The target is a competence protein from Fusobacterium, or possibly one domain of it.

Target sequence: MKKIILLLGIFSLFSLDMYSAPDFSNNEYKVIMSSQNMKDEKEELMDINKVSEQEMLARKVSKSYVSKIIEYREITGGFDRLEDMKRIKGIGDATYQKLSKVFKIGSEPNKKMLNINSADDMTLKYYGFSKKEIKRIQKYLDRNDRITDNIEFQKLVKKKTYEELKDLINYNGGKR

Starting binder sequence: SRDVDILISKLNAKIASLNSQISKEKAKSSPDQAFIRDYQDALSNSQKDRARALRRKARLAAQ

A model of the two together, with the target as the first chain:
């Protein structure tokens, strides 16, 4: 009994109602025509910045990619561009081409400030640092403990990286 | 300093979470092997990051 209630909480109210009592008699022609017309009109693209885990799974996005997309949103505040999915390990050009067919940027992300002095390598990669830039940052932190301002940050990264990220860096990690 | 302590604390929590999620997936009747492999990779990387953060902390304590 309690396990069934938990399953209902997982699937949401809408999924159970769809399986409860289909009428197969005279309504088959209506359902087929309606289903055909909805598919012909175009499938809605999922807003990668707002779509739920359950909606992505229902659209056949693999559990691994769903988990990683959610993690990216939690860490960064969301995607500025769809191609930023390729910052996620396991999402290369081929996987990105498949995923880009079902996702869109439907809302502007509320980007989170990066606490540069307490960031792990994955967090740095999600913000767009290259492998070389990540190594430079981590080596600098090992020697100096912190990056204190944009002047120090600018010396550790390429100009393109600096211009894109300079307004997102929080140098006073641990404070809000 | 406080920054490295925050990083170590986040990495400890992430490692614990990854171990728990790997164990739960392995206990399923039909485990997803791609999911397990991805999470084992993340675990290994987090452990390397933690080791680096601990060395950074030790270096600061020696100053």
């Amino acid at each position: 009994m309690k396990k069934i209630i938990l399953l209902l909480g997982i699937f949401s109210l809408f999924s159970l109602d769809m399986y409860s009592a289909p009428d197969f008699s005279n309504n088959e022609y209506k359902v087929i025509m309606s289903s055909q017309n909805m598919k012909d009109e175009k499938e809605e693209l999922m807003d990668i910045n707002k779509v739920s885990e359950q909606e992505m799974l229902a659209r056949k996005v693999s559990k691994s990619y769903v988990s990683k997309i959610i993690e990216y949103r939690e860490i960064t505040g969301g995607f500025d561009r769809l191609e930023d999915m390729k910052r996620i390990k396991g999402i290369g050009d081929a996987t990105y081409q498949k995923l880009s067919k079902v996702f869109k940027i439907g809302s502007e992300p509320n980007k989170k400030m990066l606490n540069i002095n307490s960031a792990d390598d994955m967090t740095l990669k999600y913000y767009g640092f290259s492998k070389k830039e990540i190594k430079r940052i981590q080596k600098y932190l090992d020697r100096n403990d912190r990056i204190t301002d944009n002047i120090e940050f600018q010396k550790l990264v390429k100009k393109k990286t600096y211009e894109e990220l300079k307004d997102l860096i929080n140098y006073n990690g641990g404070k809000r | 300093s406080r920054d490295v302590d925050i990083l170590i604390s986040k990495l400890n929590a992430k490692i614990a979470s990854l171990n728990s999620q790997i164990s739960k997936e392995k206990a399923k009747s039909s485990p997803d092997q791609a999911f397990i492999r991805d999470y084992q990779d993340a675990l290994s990387n987090s452990q390397k990051d933690r080791a680096r953060a601990l060395r950074r902390k030790a270096r600061l304590a020696a100053q």

Every structure and binding effect described here is computed, not measured.

Trial 1 makes R52->E/R56->W, which is predicted to weaken binding sharply. Both arginines sit on the binder's second helix: R52 forms a salt bridge with target D121 and touches Q138 and D142, while R56 hydrogen-bonds to the target's N117 backbone and rests against L141 and D142. The variant cannot be placed reliably. Losing positive charge and adding an acid beside this acidic patch is a likely cause.

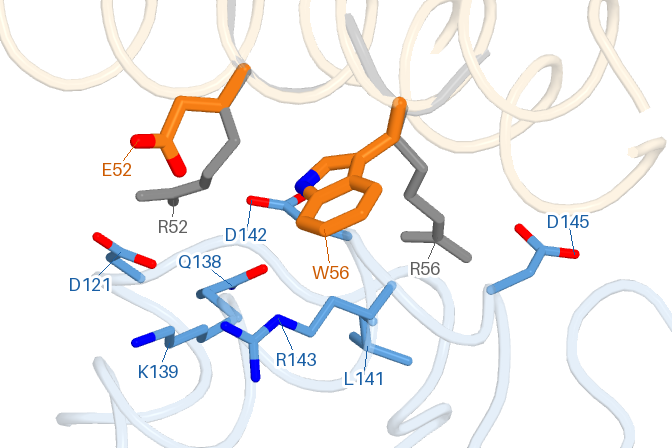
R52->E/R56->W overlaid on the earlier pose near target D121, Q138 and D142, with old side chains gray, new ones orange and target residues blue. Throughout, dashed lines are the polar contacts of just the one model drawn; the text goes by what most predictions agree on, which may be fewer bonds.

In trial 2, V4->I/L7->I is predicted to destabilize the complex severely. Both positions are on the binder's first helix, where V4 has no lasting target contact and L7 lies against target S118 and D120. No dependable pose emerges. Isoleucine branches closer to the backbone than leucine and may fit poorly at position 7.

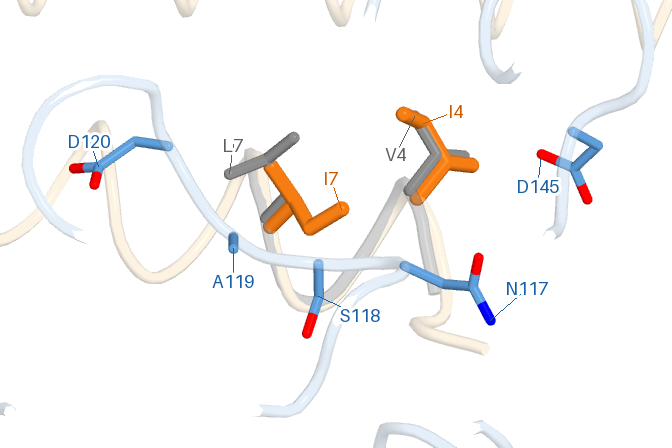
V4->I/L7->I overlaid on the earlier pose, near target S118 and D120.

Predicted binding is far weaker with R56->D/L60->N in trial 3. Binder R56 reaches target N117, L141 and D142, and L60, a turn further along, leans on target D145. The variant has no clear docking position. Aspartate is short and could repel the target's acids, while asparagine offers less nonpolar surface than leucine.

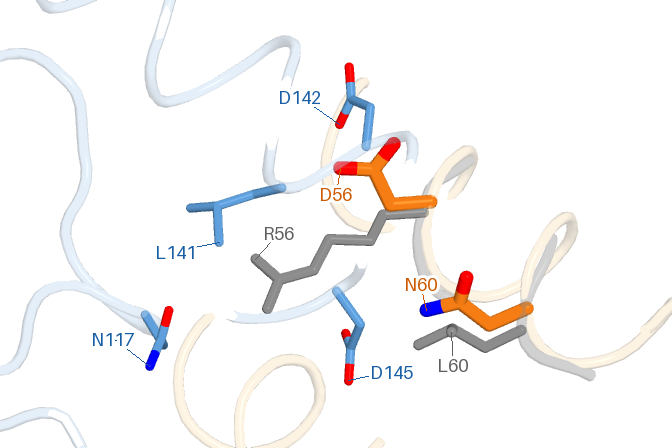
R56->D/L60->N on the earlier pose, with target N117, L141, D142 and D145.

Trial 4 tries L7->I/D38->E and is predicted to impair binding greatly, leaving the pose uncertain. Binder D38, on the second helix, hydrogen-bonds to target S64 and forms a salt bridge with K68. Glutamate keeps the charge but lengthens the side chain. Since L7->I also featured in trial 2, the glutamate need not be responsible.

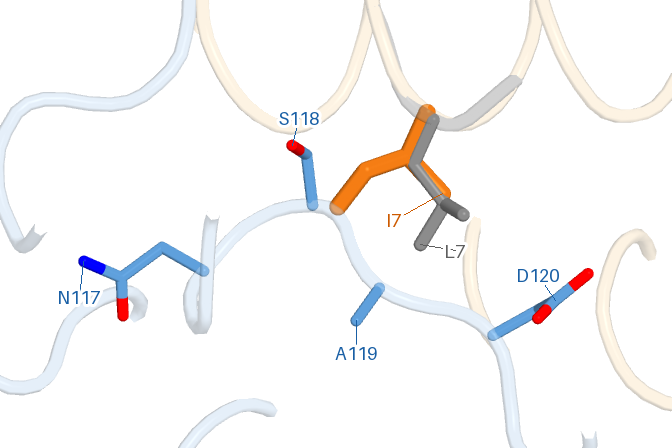
L7->I on the earlier pose, beside target S118 and D120.

With D38->R/R52->Q, trial 5 is predicted to destabilize the complex heavily. Arginine brings a positive charge toward target K68, and glutamine cannot keep binder R52's salt bridge with target D121. Either could explain why no reliable pose is found.

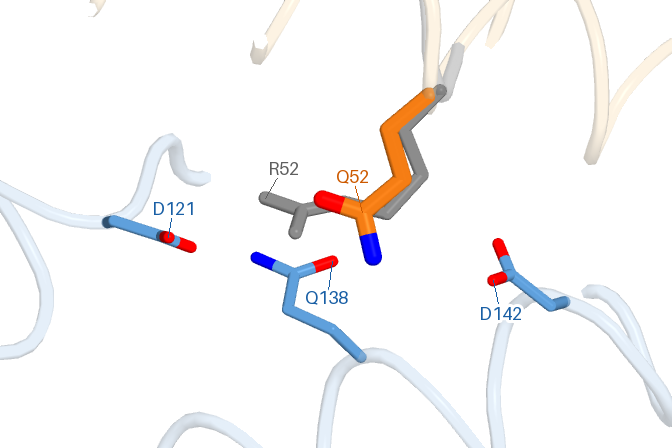
R52->Q on the earlier pose, among target D121, Q138 and D142.

Trial 6, D3->Y/L11->W, gives much weaker predicted binding. On the binder's first helix, D3 touches target N117 and L11 only grazes target D120. The variant's placement is unresolved. Large aromatic rings may crowd this target loop, though neither is tested alone.

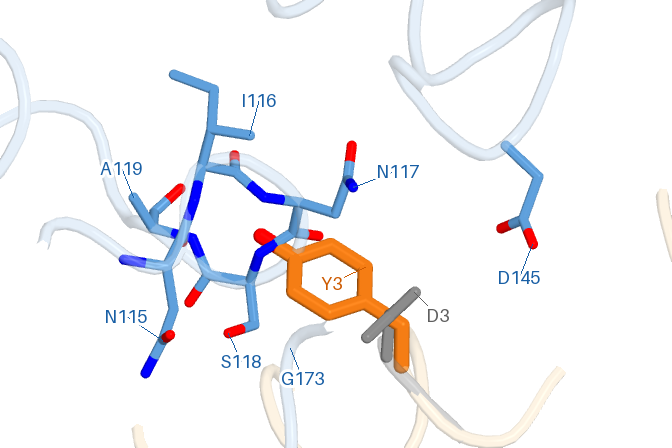
D3->Y on the earlier pose, near target N117, S118 and D145.

A42->V, in trial 7, is predicted to strengthen binding. Neither alanine nor valine at this second-helix position keeps a contact with the target, although binder D49 now touches target D121. The contacts do not really explain the gain; the larger side chain may adjust how the helix sits. This design becomes the running best.

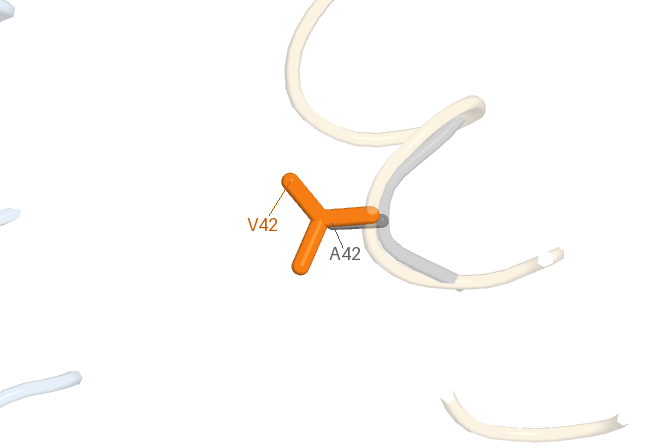
A42->V with the old binder overlaid on the new pose and no target residue close enough to draw.

Trial 8 introduces R56->Q/L60->F, which is predicted to weaken binding greatly. In the running best, binder R56 hydrogen-bonds to the backbone of target N117 and D145, touches L141 and forms a salt bridge with D145, which binder L60 also contacts. The variant finds no trustworthy pose. Glutamine can donate hydrogen bonds but lacks arginine's reach and charge, and phenylalanine may be too bulky next to it.

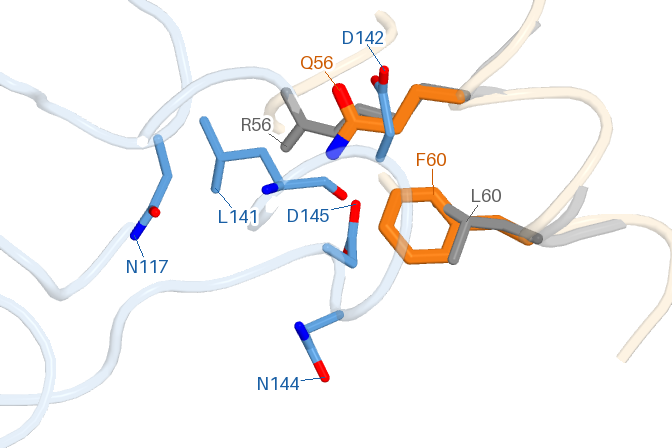
R56->Q/L60->F on the earlier pose, with target N117, L141 and D145.

In trial 9, D3->Q/Q21->S is predicted to impair binding substantially. Binder Q3 keeps the contact with target N117 and also touches R146, while position 21, further along the first helix, makes no steady contact in either form. The binder shifts, and its S1 loses a hydrogen bond to target D145. Removing an acid near the target's R146 may contribute, as may serine's weaker preference for helices.

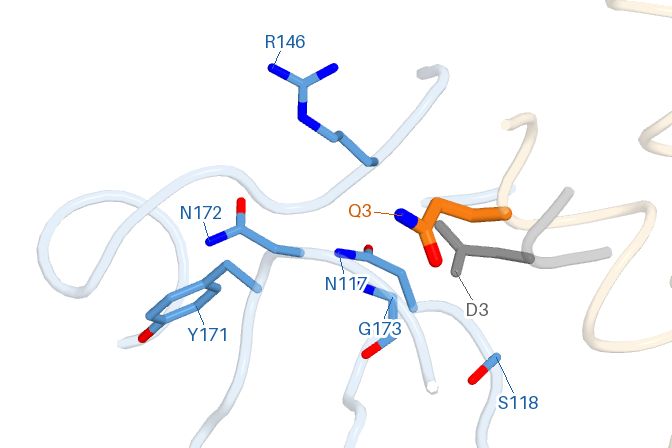
D3->Q beside target N117, S118 and R146.

Trial 10 makes L7->V alone, and predicted binding is much weaker. Valine is shorter than the leucine that lies against target S118 and D120, and the pose becomes unreliable. Like the isoleucine of trials 2 and 4, it branches next to the backbone, which suggests that this spot needs leucine's shape as well as its nonpolar character.

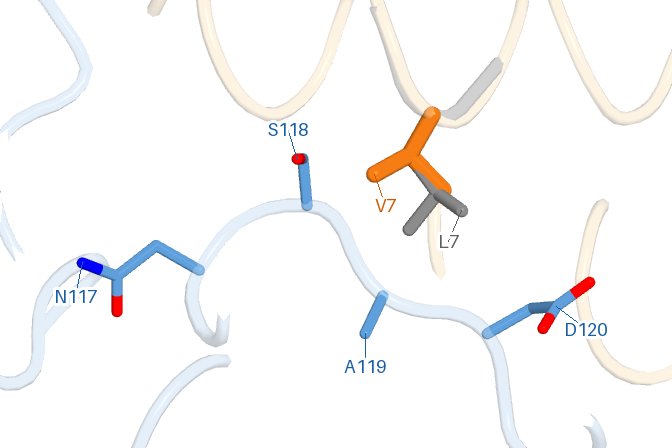
L7->V on the earlier pose, facing target S118 and D120.

D41->L, the only replacement in trial 11, is predicted to destabilize the complex severely. Binder D41, on the second helix, forms a salt bridge with K89 in a target loop. Leucine cannot balance that charge, and the variant has no settled pose, so the pairing probably helps hold the binder in place.

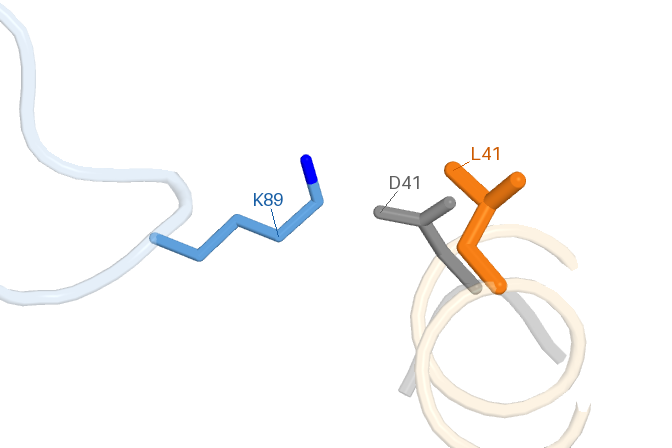
D41->L on the earlier pose, opposite target K89.

Trial 12 combines L11->E/R56->E and is predicted to weaken binding drastically. In the running best, binder L11 rests against target D120 and R56 pairs with target D145. Each replacement therefore sets an acid against an acid, a plausible reason why no convincing pose remains.

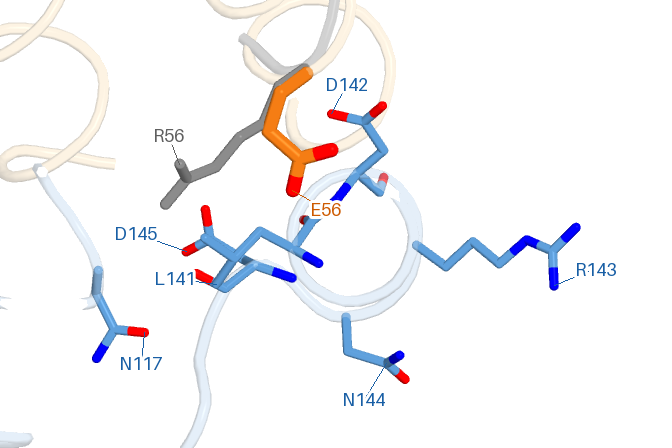
R56->E on the earlier pose, near target N117, D142 and D145.

Predicted binding falls steeply with R52->L in trial 13, and the binder can no longer be positioned with confidence. Leucine might mimic arginine's nonpolar stem against target Q138 and D142, but it cannot form the salt bridge with D121. Together with the glutamate and glutamine tried earlier, this points to a need for a long, positive side chain.

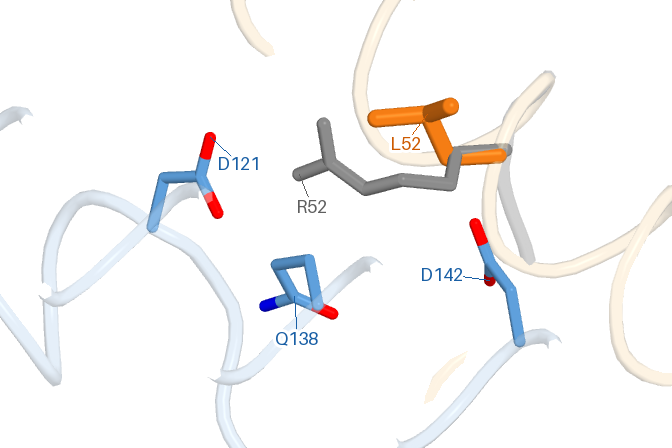
R52->L on the earlier pose, with target D121, Q138 and D142.

Trial 14, A34->L/R59->I, leaves predicted binding about the same. Binder position 34 has no steady target contact either way. R59, near the end of the second helix, forms a salt bridge and a backbone hydrogen bond with target D142, which isoleucine only brushes. As the pose shifts, binder R56 gains a hydrogen bond to the target's Q138 backbone, while binder D41 and D49 lose their contacts with target K89 and D121. These changes may offset one another, and neither replacement is kept.

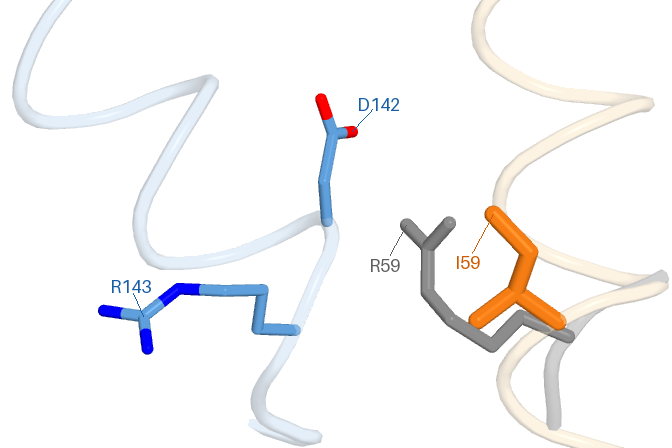
R59->I next to target D142 and R143.

In trial 15, R56->W/L60->Y is predicted to impair binding severely. Aromatic rings take over from the binder's arginine and leucine beside target D145, and the pose is left undetermined. Tryptophan cannot supply the salt bridge or readily reproduce arginine's hydrogen bonds to the target backbone, and the rings may also crowd each other.

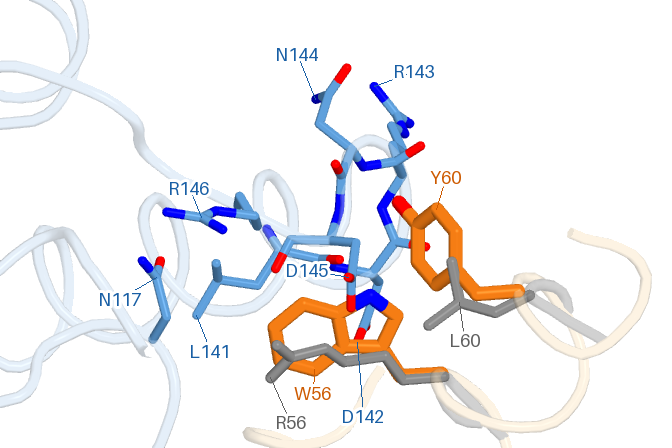
R56->W/L60->Y on the earlier pose, near target N117, L141 and D145.

Trial 16 brings S30->N/Y39->L, which is predicted to stabilize the complex. Position 30 lies in the loop between the binder's helices and position 39 on the second helix. Y39 hydrogen-bonds to target S67 in the starting design, but in the running best neither position has a steady target contact, and the new residues add none. The pose shifts, yet the contacts leave the gain unexplained. Both replacements join V42 in the running best.

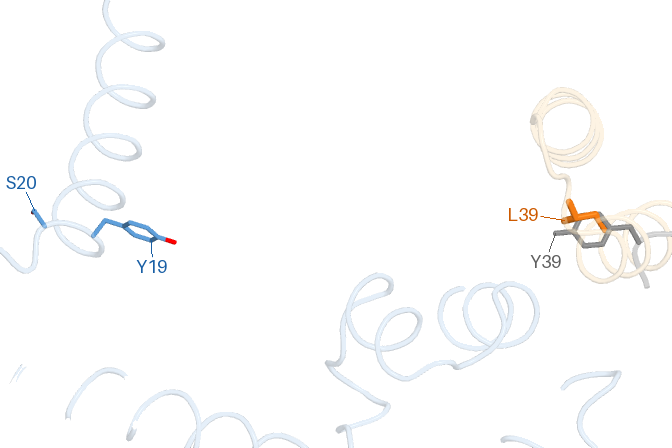
Y39->L with target Y19 and S20.

With R2->Y/D38->M in trial 17, predicted binding is stronger. Binder R2 only skims target G174, and tyrosine makes no lasting contact. M38 gives up aspartate's hydrogen bond and salt bridge but lies against target S64 and K68, where its flexible chain may suit the lysine's nonpolar stem.

The pose moves too. Binder R56 trades its hydrogen bonds to the target's N117 and D145 backbone for bonds to Q138 and a salt bridge with D142, and binder F35 leaves target S64. Neither replacement can be credited alone, and both are carried into the running best.

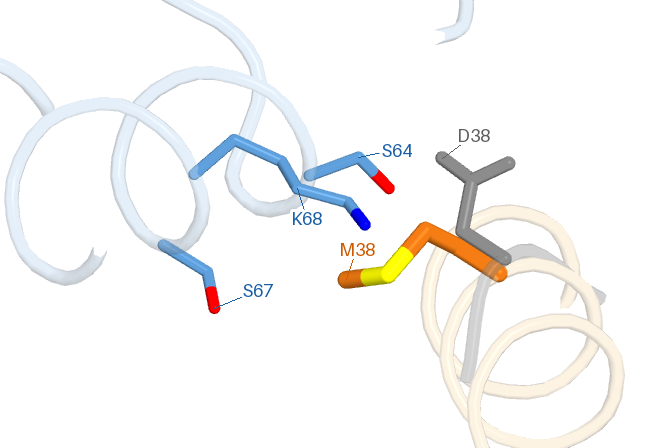
D38->M beside target S64, S67 and K68.

Trial 18 tests K14->R/R56->Q, which is predicted to destabilize the complex greatly. Binder K14, on the first helix, forms a salt bridge with target D120, which arginine could in principle keep. Glutamine at 56, however, cannot keep the one with target D142. No reliable pose results, as in every earlier trial that removes R56, making that loss the likelier cause.

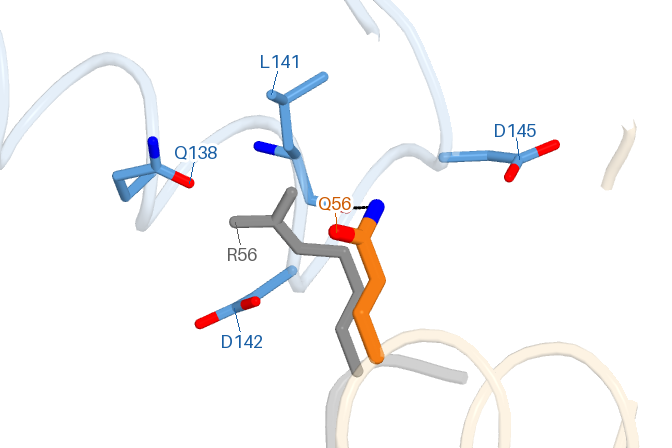
R56->Q with target Q138, L141, D142 and D145.

F35->S/M38->L, in trial 19, is predicted to weaken binding considerably. Binder F35 lies against target K63, and M38 against S64 and K68. In the shifted pose, S35 touches target F24 and L38 touches K89 instead. Binder R52 regains its salt bridge with target D121, and R56 its bonds to the N117 and D145 backbone, but binder K10 loses its hold on target S118 and E25 its salt bridge with target K63. Shorter side chains may anchor this end of the binder less well.

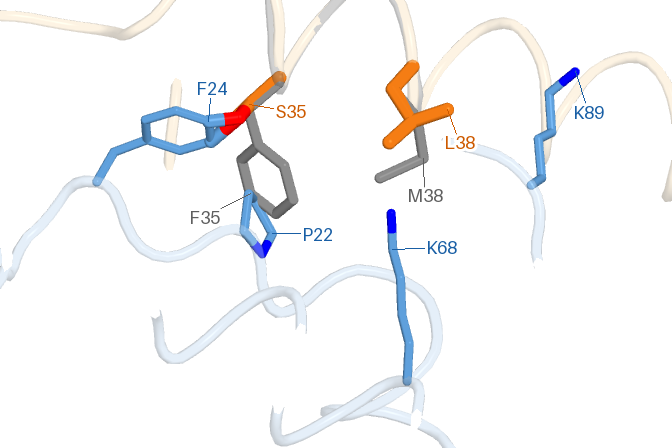
F35->S/M38->L with the old binder overlaid on the new pose, near target F24, K68 and K89.

The best design overall comes from trial 17 and carries R2->Y/S30->N/D38->M/Y39->L/A42->V. Its predicted binding is far stronger than that of the starting design, and its interface is modelled with confidence.

Final binder sequence: SYDVDILISKLNAKIASLNSQISKEKAKSNPDQAFIRMLQDVLSNSQKDRARALRRKARLAAQ

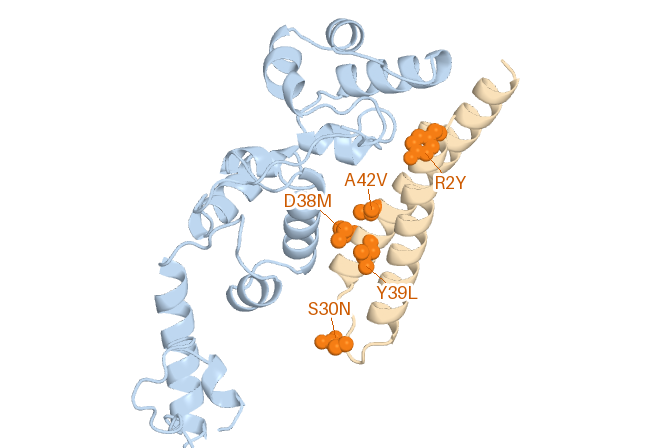
The whole final complex, with the target pale blue, the binder pale orange and side chains that differ from the start shown as orange spheres.

The predictions favor long, positive side chains at binder positions 52 and 56, facing the target's Q138, L141 and acidic D142. The evidence is direct for R52, and consistent for R56, although it is only ever replaced alongside another residue. Nearby, binder L60 rests against target D145, while R59 appears more dispensable.

Along the target's N117 to D120 loop, the predictions favor leucine at binder position 7. Around it, binder K10 hydrogen-bonds to the target's S118 backbone, K14 pairs with target D120, and D3 with target R146. The target's lysines are met by a mix of charge and nonpolar surface: binder D41 with K89, E25 and F35 with K63, and M38 with K68. Positions without steady target contacts also deserve attention, since valine at 42 improves predicted binding by itself.

The predictions argue against removing the charge at binder positions 41, 52 or 56, and against valine or isoleucine at 7. More tentatively, because the evidence comes from paired replacements, they disfavor new acids facing the target's aspartates, bulky rings at 3, 11, 56 or 60, and shorter side chains at 35 and 38 together.